# Fitting a nanobody to a bacterial growth inhibitor

A surface that mixes hydrophobic side chains with lysines and arginines poses a chemical problem: a binder gains by shielding nonpolar groups from water, but pays for any charge it buries without a partner. The site studied here, on a growth inhibitor from the Terrabacteria group, was such a surface.

Target sequence, possibly one domain of the protein: MMISSKPSIGDIWLAWVEFADHPNVGKVRPVVVIDVQNDTCTVVAAKITSKNLEVDSSGKCIPILDWATYGLRRPSYIRLDQKLELSFEKLLRDAPIGRLSRIYLDVISDALNNL

Starting nanobody: QVQLVESGGGLVQAGGSLRLSCAASGLISDIVAMAWFRRAPGKEREFVAAIIWRIGRTNYADSVKGRFTISRDHAKNTVSLQMNSLRPEDTAVYYCAATDYFDSDFDLEEDDFDYWGQGTRVTVSA

Predicted starting complex, target first:
Amino acid sequence: MMISSKPSIGDIWLAWVEFADHPNVGKVRPVVVIDVQNDTCTVVAAKITSKNLEVDSSGKCIPILDWATYGLRRPSYIRLDQKLELSFEKLLRDAPIGRLSRIYLDVISDALNNL
Amino acid sequence: QVQLVESGGGLVQAGGSLRLSCAASGLISDIVAMAWFRRAPGKEREFVAAIIWRIGRTNYADSVKGRFTISRDHAKNTVSLQMNSLRPEDTAVYYCAATDYFDSDFDLEEDDFDYWGQGTRVTVSA
Repeated sequence: MMISSKPSIGDIWLAWVEFADHPNVGKVRPVVVIDVQNDTCTVVAAKITSKNLEVDSSGKCIPILDWATYGLRRPSYIRLDQKLELSFEKLLRDAPIGRLSRIYLDVISDALNNL
Repeated sequence: QVQLVESGGGLVQAGGSLRLSCAASGLISDIVAMAWFRRAPGKEREFVAAIIWRIGRTNYADSVKGRFTISRDHAKNTVSLQMNSLRPEDTAVYYCAATDYFDSDFDLEEDDFDYWGQGTRVTVSA
């Protein structure tokens, strides 16, 4: 099954994210693409969550203040504390639901470089 | 915009079987999940079954597990509900639903679904 757009950095996709120890158990989650590995047809992505019980200023949780602009339906946060490697087959639409602005990409890049 | 049309409802005796079908048309390339809900007389609409369109993962309400099977046909853009071992308490109007967005650790609530069919009536006689 083939996605019709190639994933690119900054895209927000809906993805099937499996639990590591239960390969047929998972959740549908929005993710933002951080890197694309075309030779293996995988993305490196960060999970987007609507749960707002974030611990303070760790720098690993980036609020998306204008979330509706990017196709999200709830106030949302980018979680950089655990990156995901996902096969293109786990992307659940033919196209992303949105793409983050350059401002967010710069914030993500700065956060990842300061680790 | 997505349009959903259910068919296959009718009258059946307890213990019998019925197959519902839901045809999707319009901007269907973005659909992530499809589901069946039902409303029994005097009750709230309740979840029955769902399928994630692209990968085929399914979920069922406890009351129908083992008796009902949801399935999809990509070529016809349809979702079906095979209902076996029917009981009088399965009597309801059955609704097809679809969404192009889904991101919950969810109890599969009707608020997660944007598009709805008109419903098809299933009556199970004792």

All structures and changes in binding were computed by a model that rates predicted interfaces, and none was measured. Residues are numbered sequentially along each chain, not by an antibody scheme. Each mutant was made from the best design so far, called the template, and compared with it.

In the starting complex, the nanobody's CDR1 loop lay against target L92 and R93, and CDR2 reached from that segment to target W16. CDR3 met a group of nonpolar side chains and the basic target residues K27, R29 and R73.

## CDR3 and the target surface from K27 to R74

The first mutant carried Y101I in CDR3, where the tyrosine had rested against target L14, L72, R73 and I97. It scored far below the starting design, and the model could not place it on the target with confidence. Isoleucine probably lacked the reach and flat face needed to span these residues.

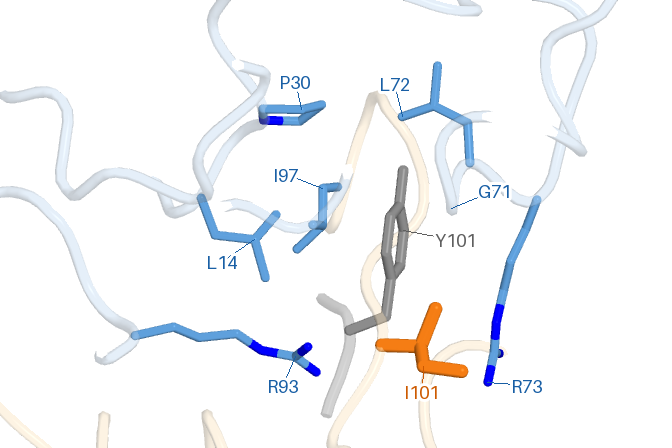
Y101I among target L14, L72, R73 and I97, with the old side chain gray, the new one orange and target residues blue. Throughout, dashed lines are the polar contacts of just the one model drawn; a bond that most other predictions lack is treated as absent in the text.

S104D replaced a CDR3 serine that only grazed target V28. The predicted effect was positive, and this mutant became the template. The aspartate lay against target K27 and V28 and hydrogen-bonded to the V28 backbone through its own backbone and side chain, while binder R57 lost a hydrogen bond to target N24. A closer fit to this strand, with a negative charge near a lysine, plausibly explained the gain.

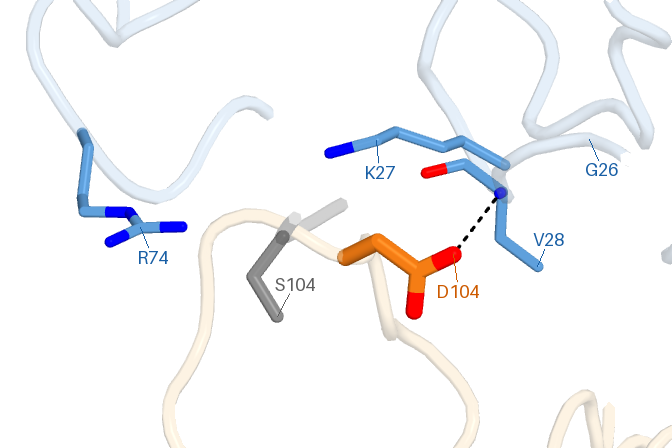
S104D beside target G26, K27, V28 and R74.

Y101L and D114Q were made together, exchanging the tyrosine on the target's L14, L72 and I97 patch and a CDR3 aspartate that formed a salt bridge with target R73. By the model, this mutant was far less likely to bind, and no reliable pose emerged. Losing the ring may have been enough, as with Y101I, but the share due to D114Q could not be separated.

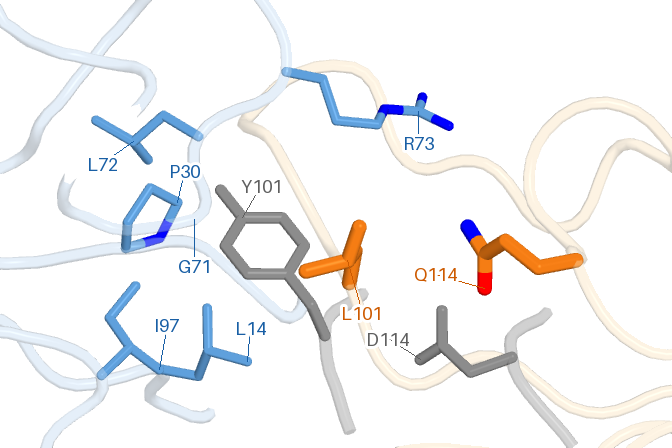
Y101L and D114Q with target L14, L72, R73 and I97.

D103V put a nonpolar side chain where a CDR3 aspartate had touched target P30. The mutant scored about level with the template and was not kept. Valine touched target R29 as well as P30, and binder D30 and Y101 gained hydrogen bonds to the target backbone. However, binder D105 lost its salt bridge to target R29 and its contact with K51, so gains and losses may have cancelled.

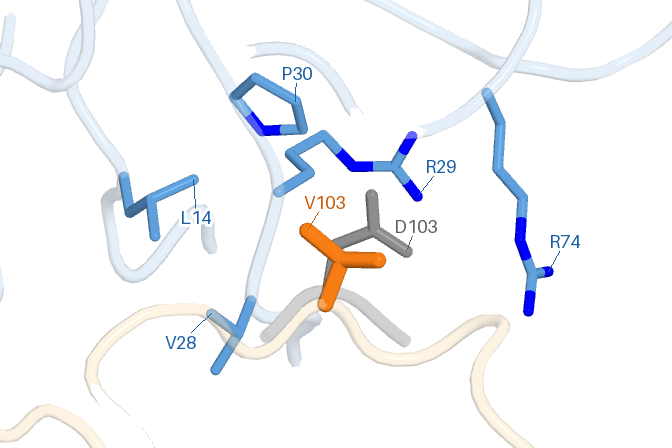
D103V near target V28, R29 and P30.

D105K reversed the charge of the CDR3 aspartate that paired with target R29, hydrogen-bonded to S50 and leaned on K51. The modelled interface deteriorated sharply. Lysine found no lasting partner, and binder R54 and D104 lost some of their contacts with target R93 and V28, respectively. The target's basic side chains probably repelled the new charge, disturbing the fit beyond the mutated position.

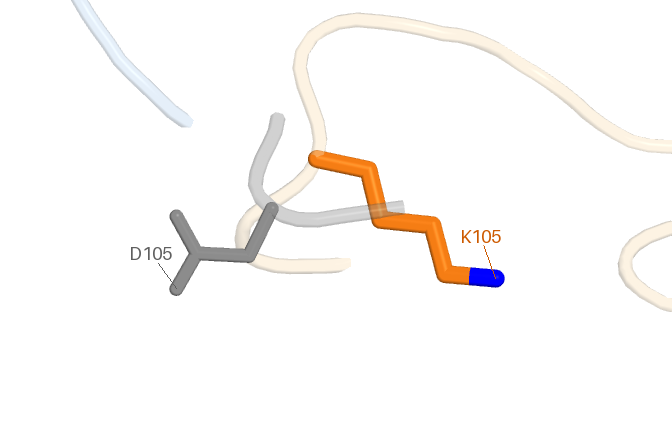
D105K, with the old binder laid onto the new pose and no target residue near enough to be drawn.

F106M exchanged a CDR3 phenylalanine that lay against target R73 and R74 for a flexible methionine. The mutation was predicted to stabilize the complex and joined S104D in the template. Methionine only brushed R74, so the contacts did not explain the improvement.

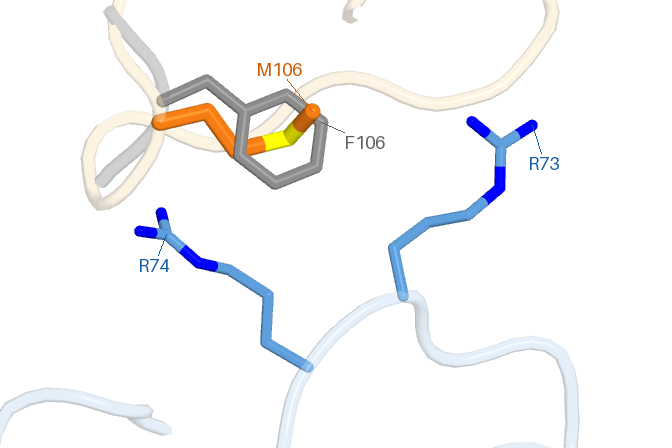
F106M beside target R73 and R74.

## The target's V28 strand, W16 and the R93 loop

The next mutant combined S29G in CDR1 with the reversion D104S. Binder S29 had touched target D94, while D104 had lain along target K27 and V28. The predicted effect was roughly neutral, and the template stood.

Glycine formed a backbone-to-backbone hydrogen bond with target D94, and neighbouring binder D30 gained bonds to the backbone of target D94 and A95. S104 kept the hydrogen bonds to V28 but no longer packed against it. A more pliable CDR1 may have offset a looser CDR3.

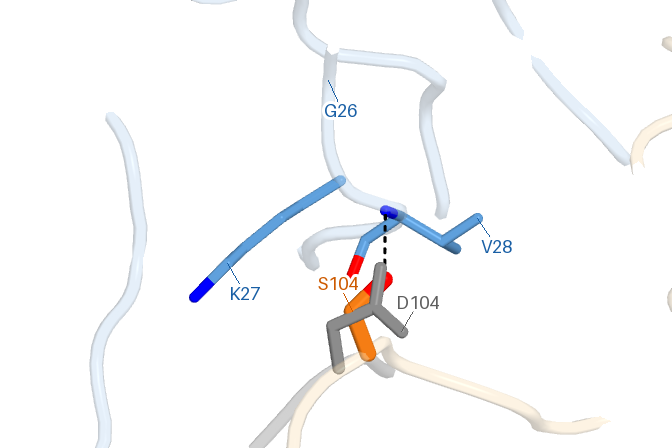
D104S beside target G26, K27 and V28.

R57I replaced a CDR2 arginine that rested on target W16. The mutant scored below the template. Isoleucine still touched the tryptophan, and binder I55 gained contact with target L92, but binder R54 lost its hydrogen bond to the target L91 backbone. Arginine can lay its flat, charged end over an aromatic ring, which may have suited W16 better than a purely aliphatic contact.

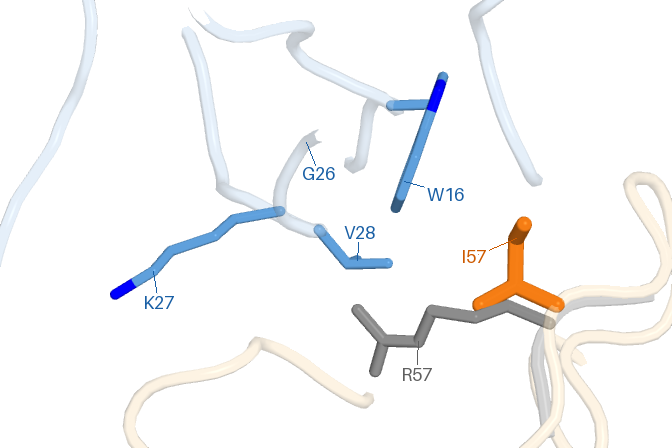
R57I with target W16, G26, K27 and V28.

Y101V placed a small branched residue where tyrosine had spanned target L14, L72, R73 and I97. The predicted effect was strongly negative, and the binder's position became uncertain. As with isoleucine and leucine, hydrophobicity alone apparently could not stand in for the large ring.

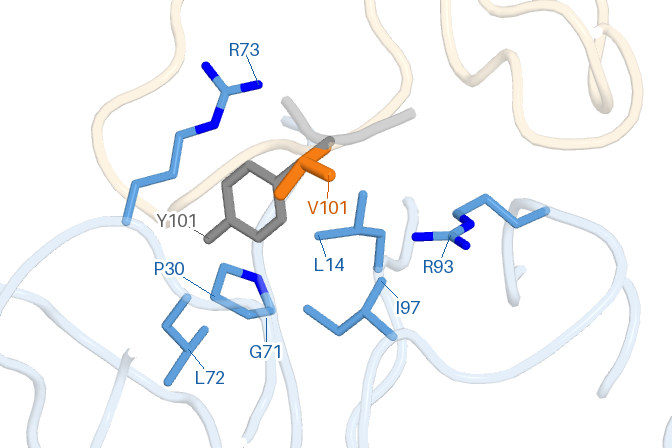
Y101V among target L14, L72, R73 and I97.

D100W was paired with D104S, removing the CDR3 aspartates that formed a salt bridge with target R73 and lay along target K27 and V28, respectively. The pair was predicted to destabilize the complex. Tryptophan packed against R73 and kept the backbone hydrogen bond to target R93, but the salt bridge was gone. S104 again lost its packing against V28, and binder D105 lost its hydrogen bonds to target S50. Either mutation could have been responsible.

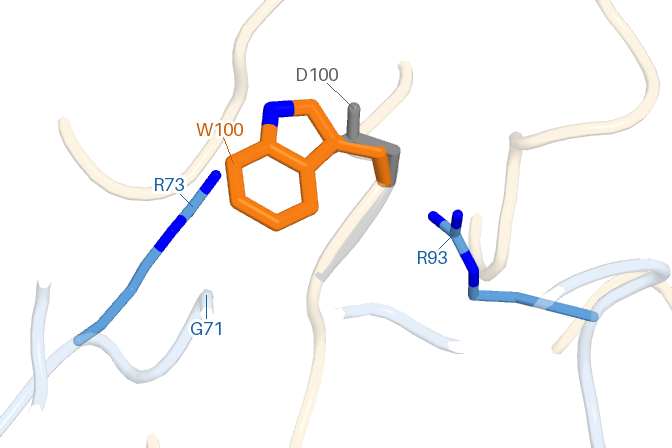
D100W near target G71, R73 and R93.

D104S was then made alone, isolating the aspartate beside target K27 and V28. The mutant scored below the template. Serine retained the hydrogen bonds to V28 but lost the packing there, and binder D105 lost its bond to the target S50 backbone. The advantage of aspartate therefore probably lay in its fit and its charge near K27.

This result also clarified the earlier pairs, which shared the same template. S29G had apparently compensated for D104S, whereas D100W had failed to do so but was not necessarily harmful itself.

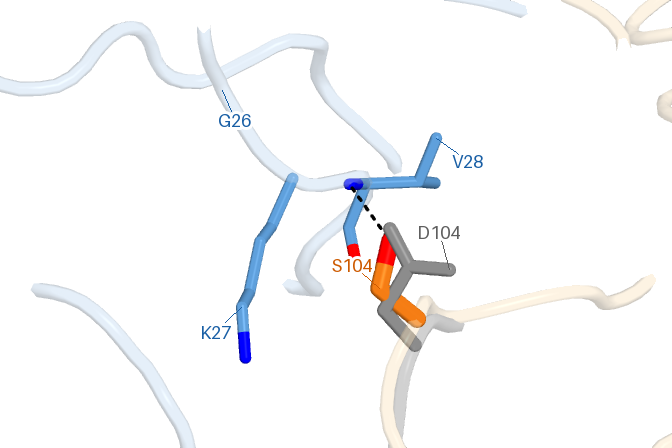
D104S next to target G26, K27 and V28.

## CDR1 and CDR3 around target R93 and P30

V32M and D103Y enlarged a CDR1 valine that touched target R93 and the CDR3 aspartate on target P30. The modelled interface deteriorated greatly, and the nanobody adopted a different pose. Methionine now met target W16, K27 and V28. Tyrosine lay against target P30, I48, T49 and S50, with hydrogen bonds to R29, R73 and S76. The added bulk may not have fitted the original arrangement, although neither mutation could be singled out. New contacts in a shifted pose were no guarantee of a better design.

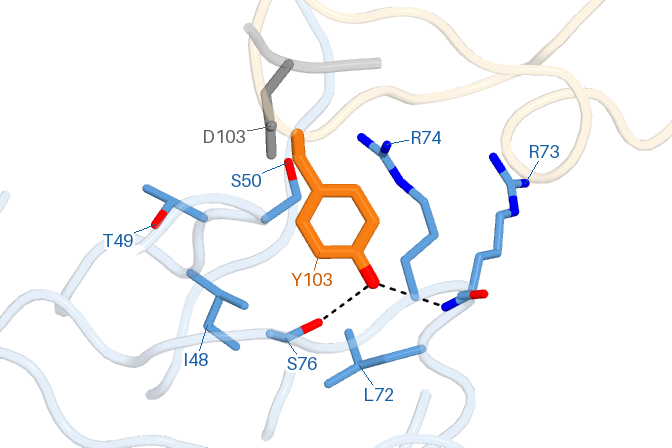
D103Y with target I48, T49, S50, R73 and S76, the old binder laid onto the new pose.

D30K and V32I altered CDR1 residues that both touched target R93, the aspartate also forming a salt bridge with it. By the model, the mutant was less likely to bind. Lysine made only glancing contact with target R93 and D94, while isoleucine settled against target L14 and L92. Replacing an ion pair with like charges was a plausible cause, though V32I may have contributed.

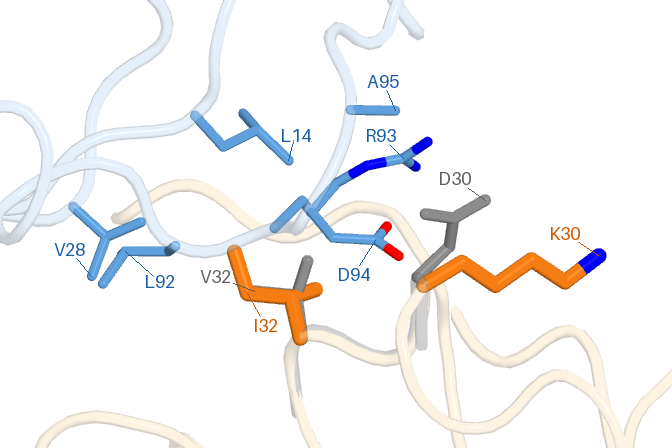
V32I and D30K with target L14, L92, R93 and D94.

D100P and L108F both fell in CDR3. D100 had paired with target R73 and bonded through its backbone to R93, whereas L108 had no persistent target contact. The modelled interface improved, and both mutations entered the template.

Proline kept the backbone bond and gave up the salt bridge, and F108 also lacked a steady partner. Binder S29 gained a backbone hydrogen bond with target D94 and binder V32 reached target L92, while binder F102 left target V28. Proline may have restricted the loop to a useful shape, or phenylalanine may have supported it from within the nanobody; the credit could not be divided.

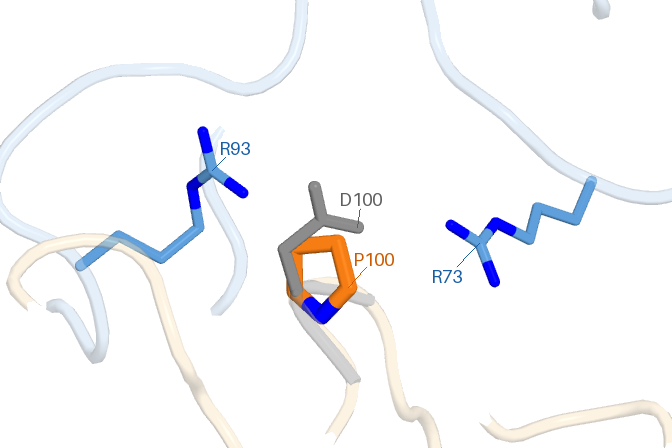
D100P beside target R73 and R93.

## CDR2 at target W16, and CDR3 at V28 and R74

R57I was made again on the updated template, where the arginine still lay on target W16. The predicted effect was negative. Isoleucine kept that contact, and binder I55 and F102 gained packing against target L92 and V28, but binder S29 lost its backbone bond with target D94. A decline in both backgrounds, with different bonds lost elsewhere, suggested a preference for arginine itself.

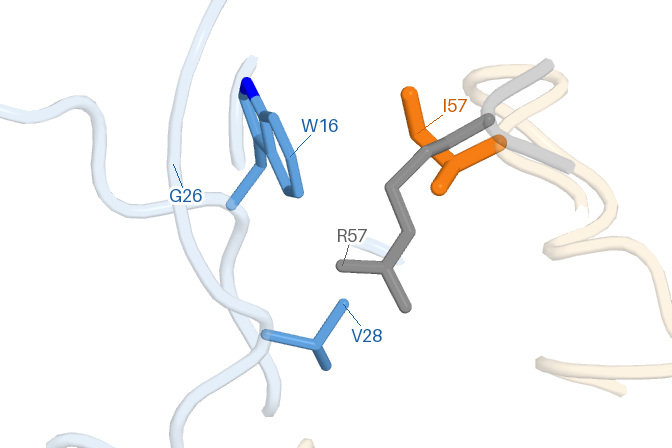
R57I with target W16, G26 and V28.

D104V and M106Q replaced the aspartate along target K27 and V28 and the methionine that skimmed target R74. The mutant scored far below the template. Valine touched target K27, V28 and R29 and kept the backbone pairing with V28, but could not supply the side-chain hydrogen bond. Binder D105 also lost its salt bridge to R29. Glutamine touched R74 as lightly as methionine had, making D104V the likelier, though unproven, cause.

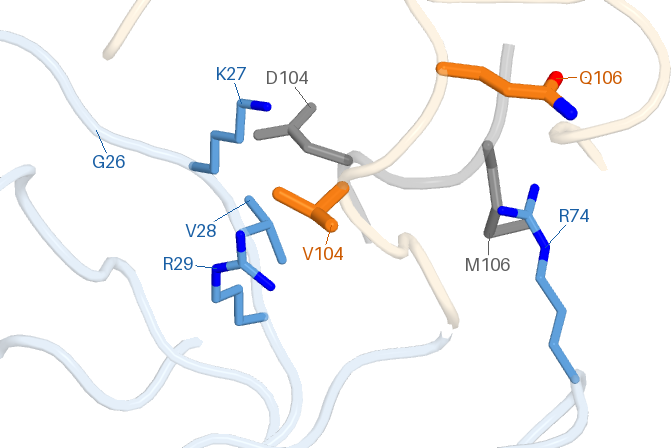
D104V and M106Q with target K27, V28, R29 and R74.

M106S shortened that same methionine at the edge of target R74. Predicted binding was essentially unchanged, and the template was retained. Serine also made only slight contact with R74, while binder S29 and D105 lost backbone hydrogen bonds to target D94 and R74. The position seemed to tolerate a small polar residue, so the earlier gain from F106M may have come mainly from removing phenylalanine.

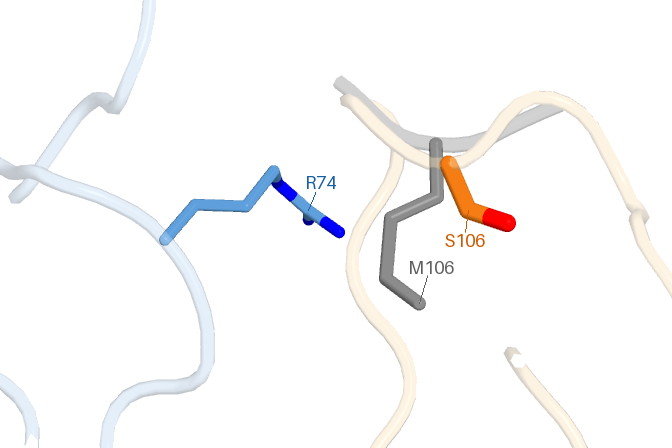
M106S beside target R74.

## The interface as a whole

The best design carried D100P, S104D, F106M and L108F, all in CDR3. It scored far above the starting nanobody, and its interface was predicted with confidence.

Its sequence: QVQLVESGGGLVQAGGSLRLSCAASGLISDIVAMAWFRRAPGKEREFVAAIIWRIGRTNYADSVKGRFTISRDHAKNTVSLQMNSLRPEDTAVYYCAATPYFDDDMDFEEDDFDYWGQGTRVTVSA

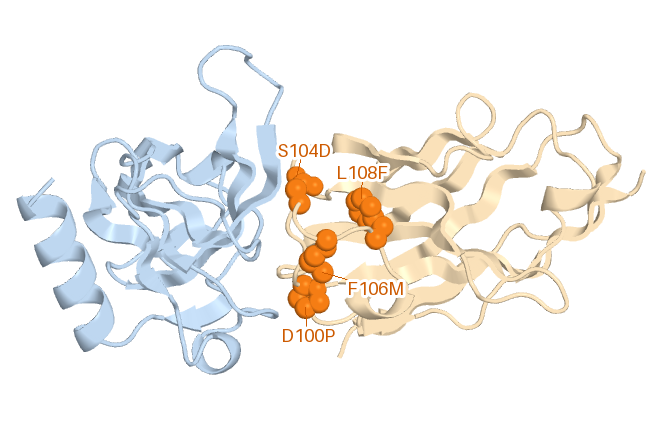
The final complex, with the target pale blue, the binder pale orange and side chains that differ from the start shown as orange spheres.

The predictions favored an aromatic anchor with acidic residues nearby. Binder position 101 needed its tyrosine against target L14, L72, R73 and I97, although other aromatic residues were not tried. Aspartate did best at 104, along target K27 and V28, and at 105, facing target R29, S50 and K51. In CDR2, arginine was preferred to isoleucine at 57, on target W16. In CDR1, the evidence for keeping D30 and V32 against target R93 came only from paired mutations.

Other binder positions allowed more choice. Valine was tolerated at 103, methionine or serine served at 106, and proline at 100 was favored together with phenylalanine at 108 despite the loss of a salt bridge. The predictions argued against aliphatic residues at 101, removal of the acid at 104, combined bulk at 32 and 103, and lysine in place of the aspartates that faced the target's arginines.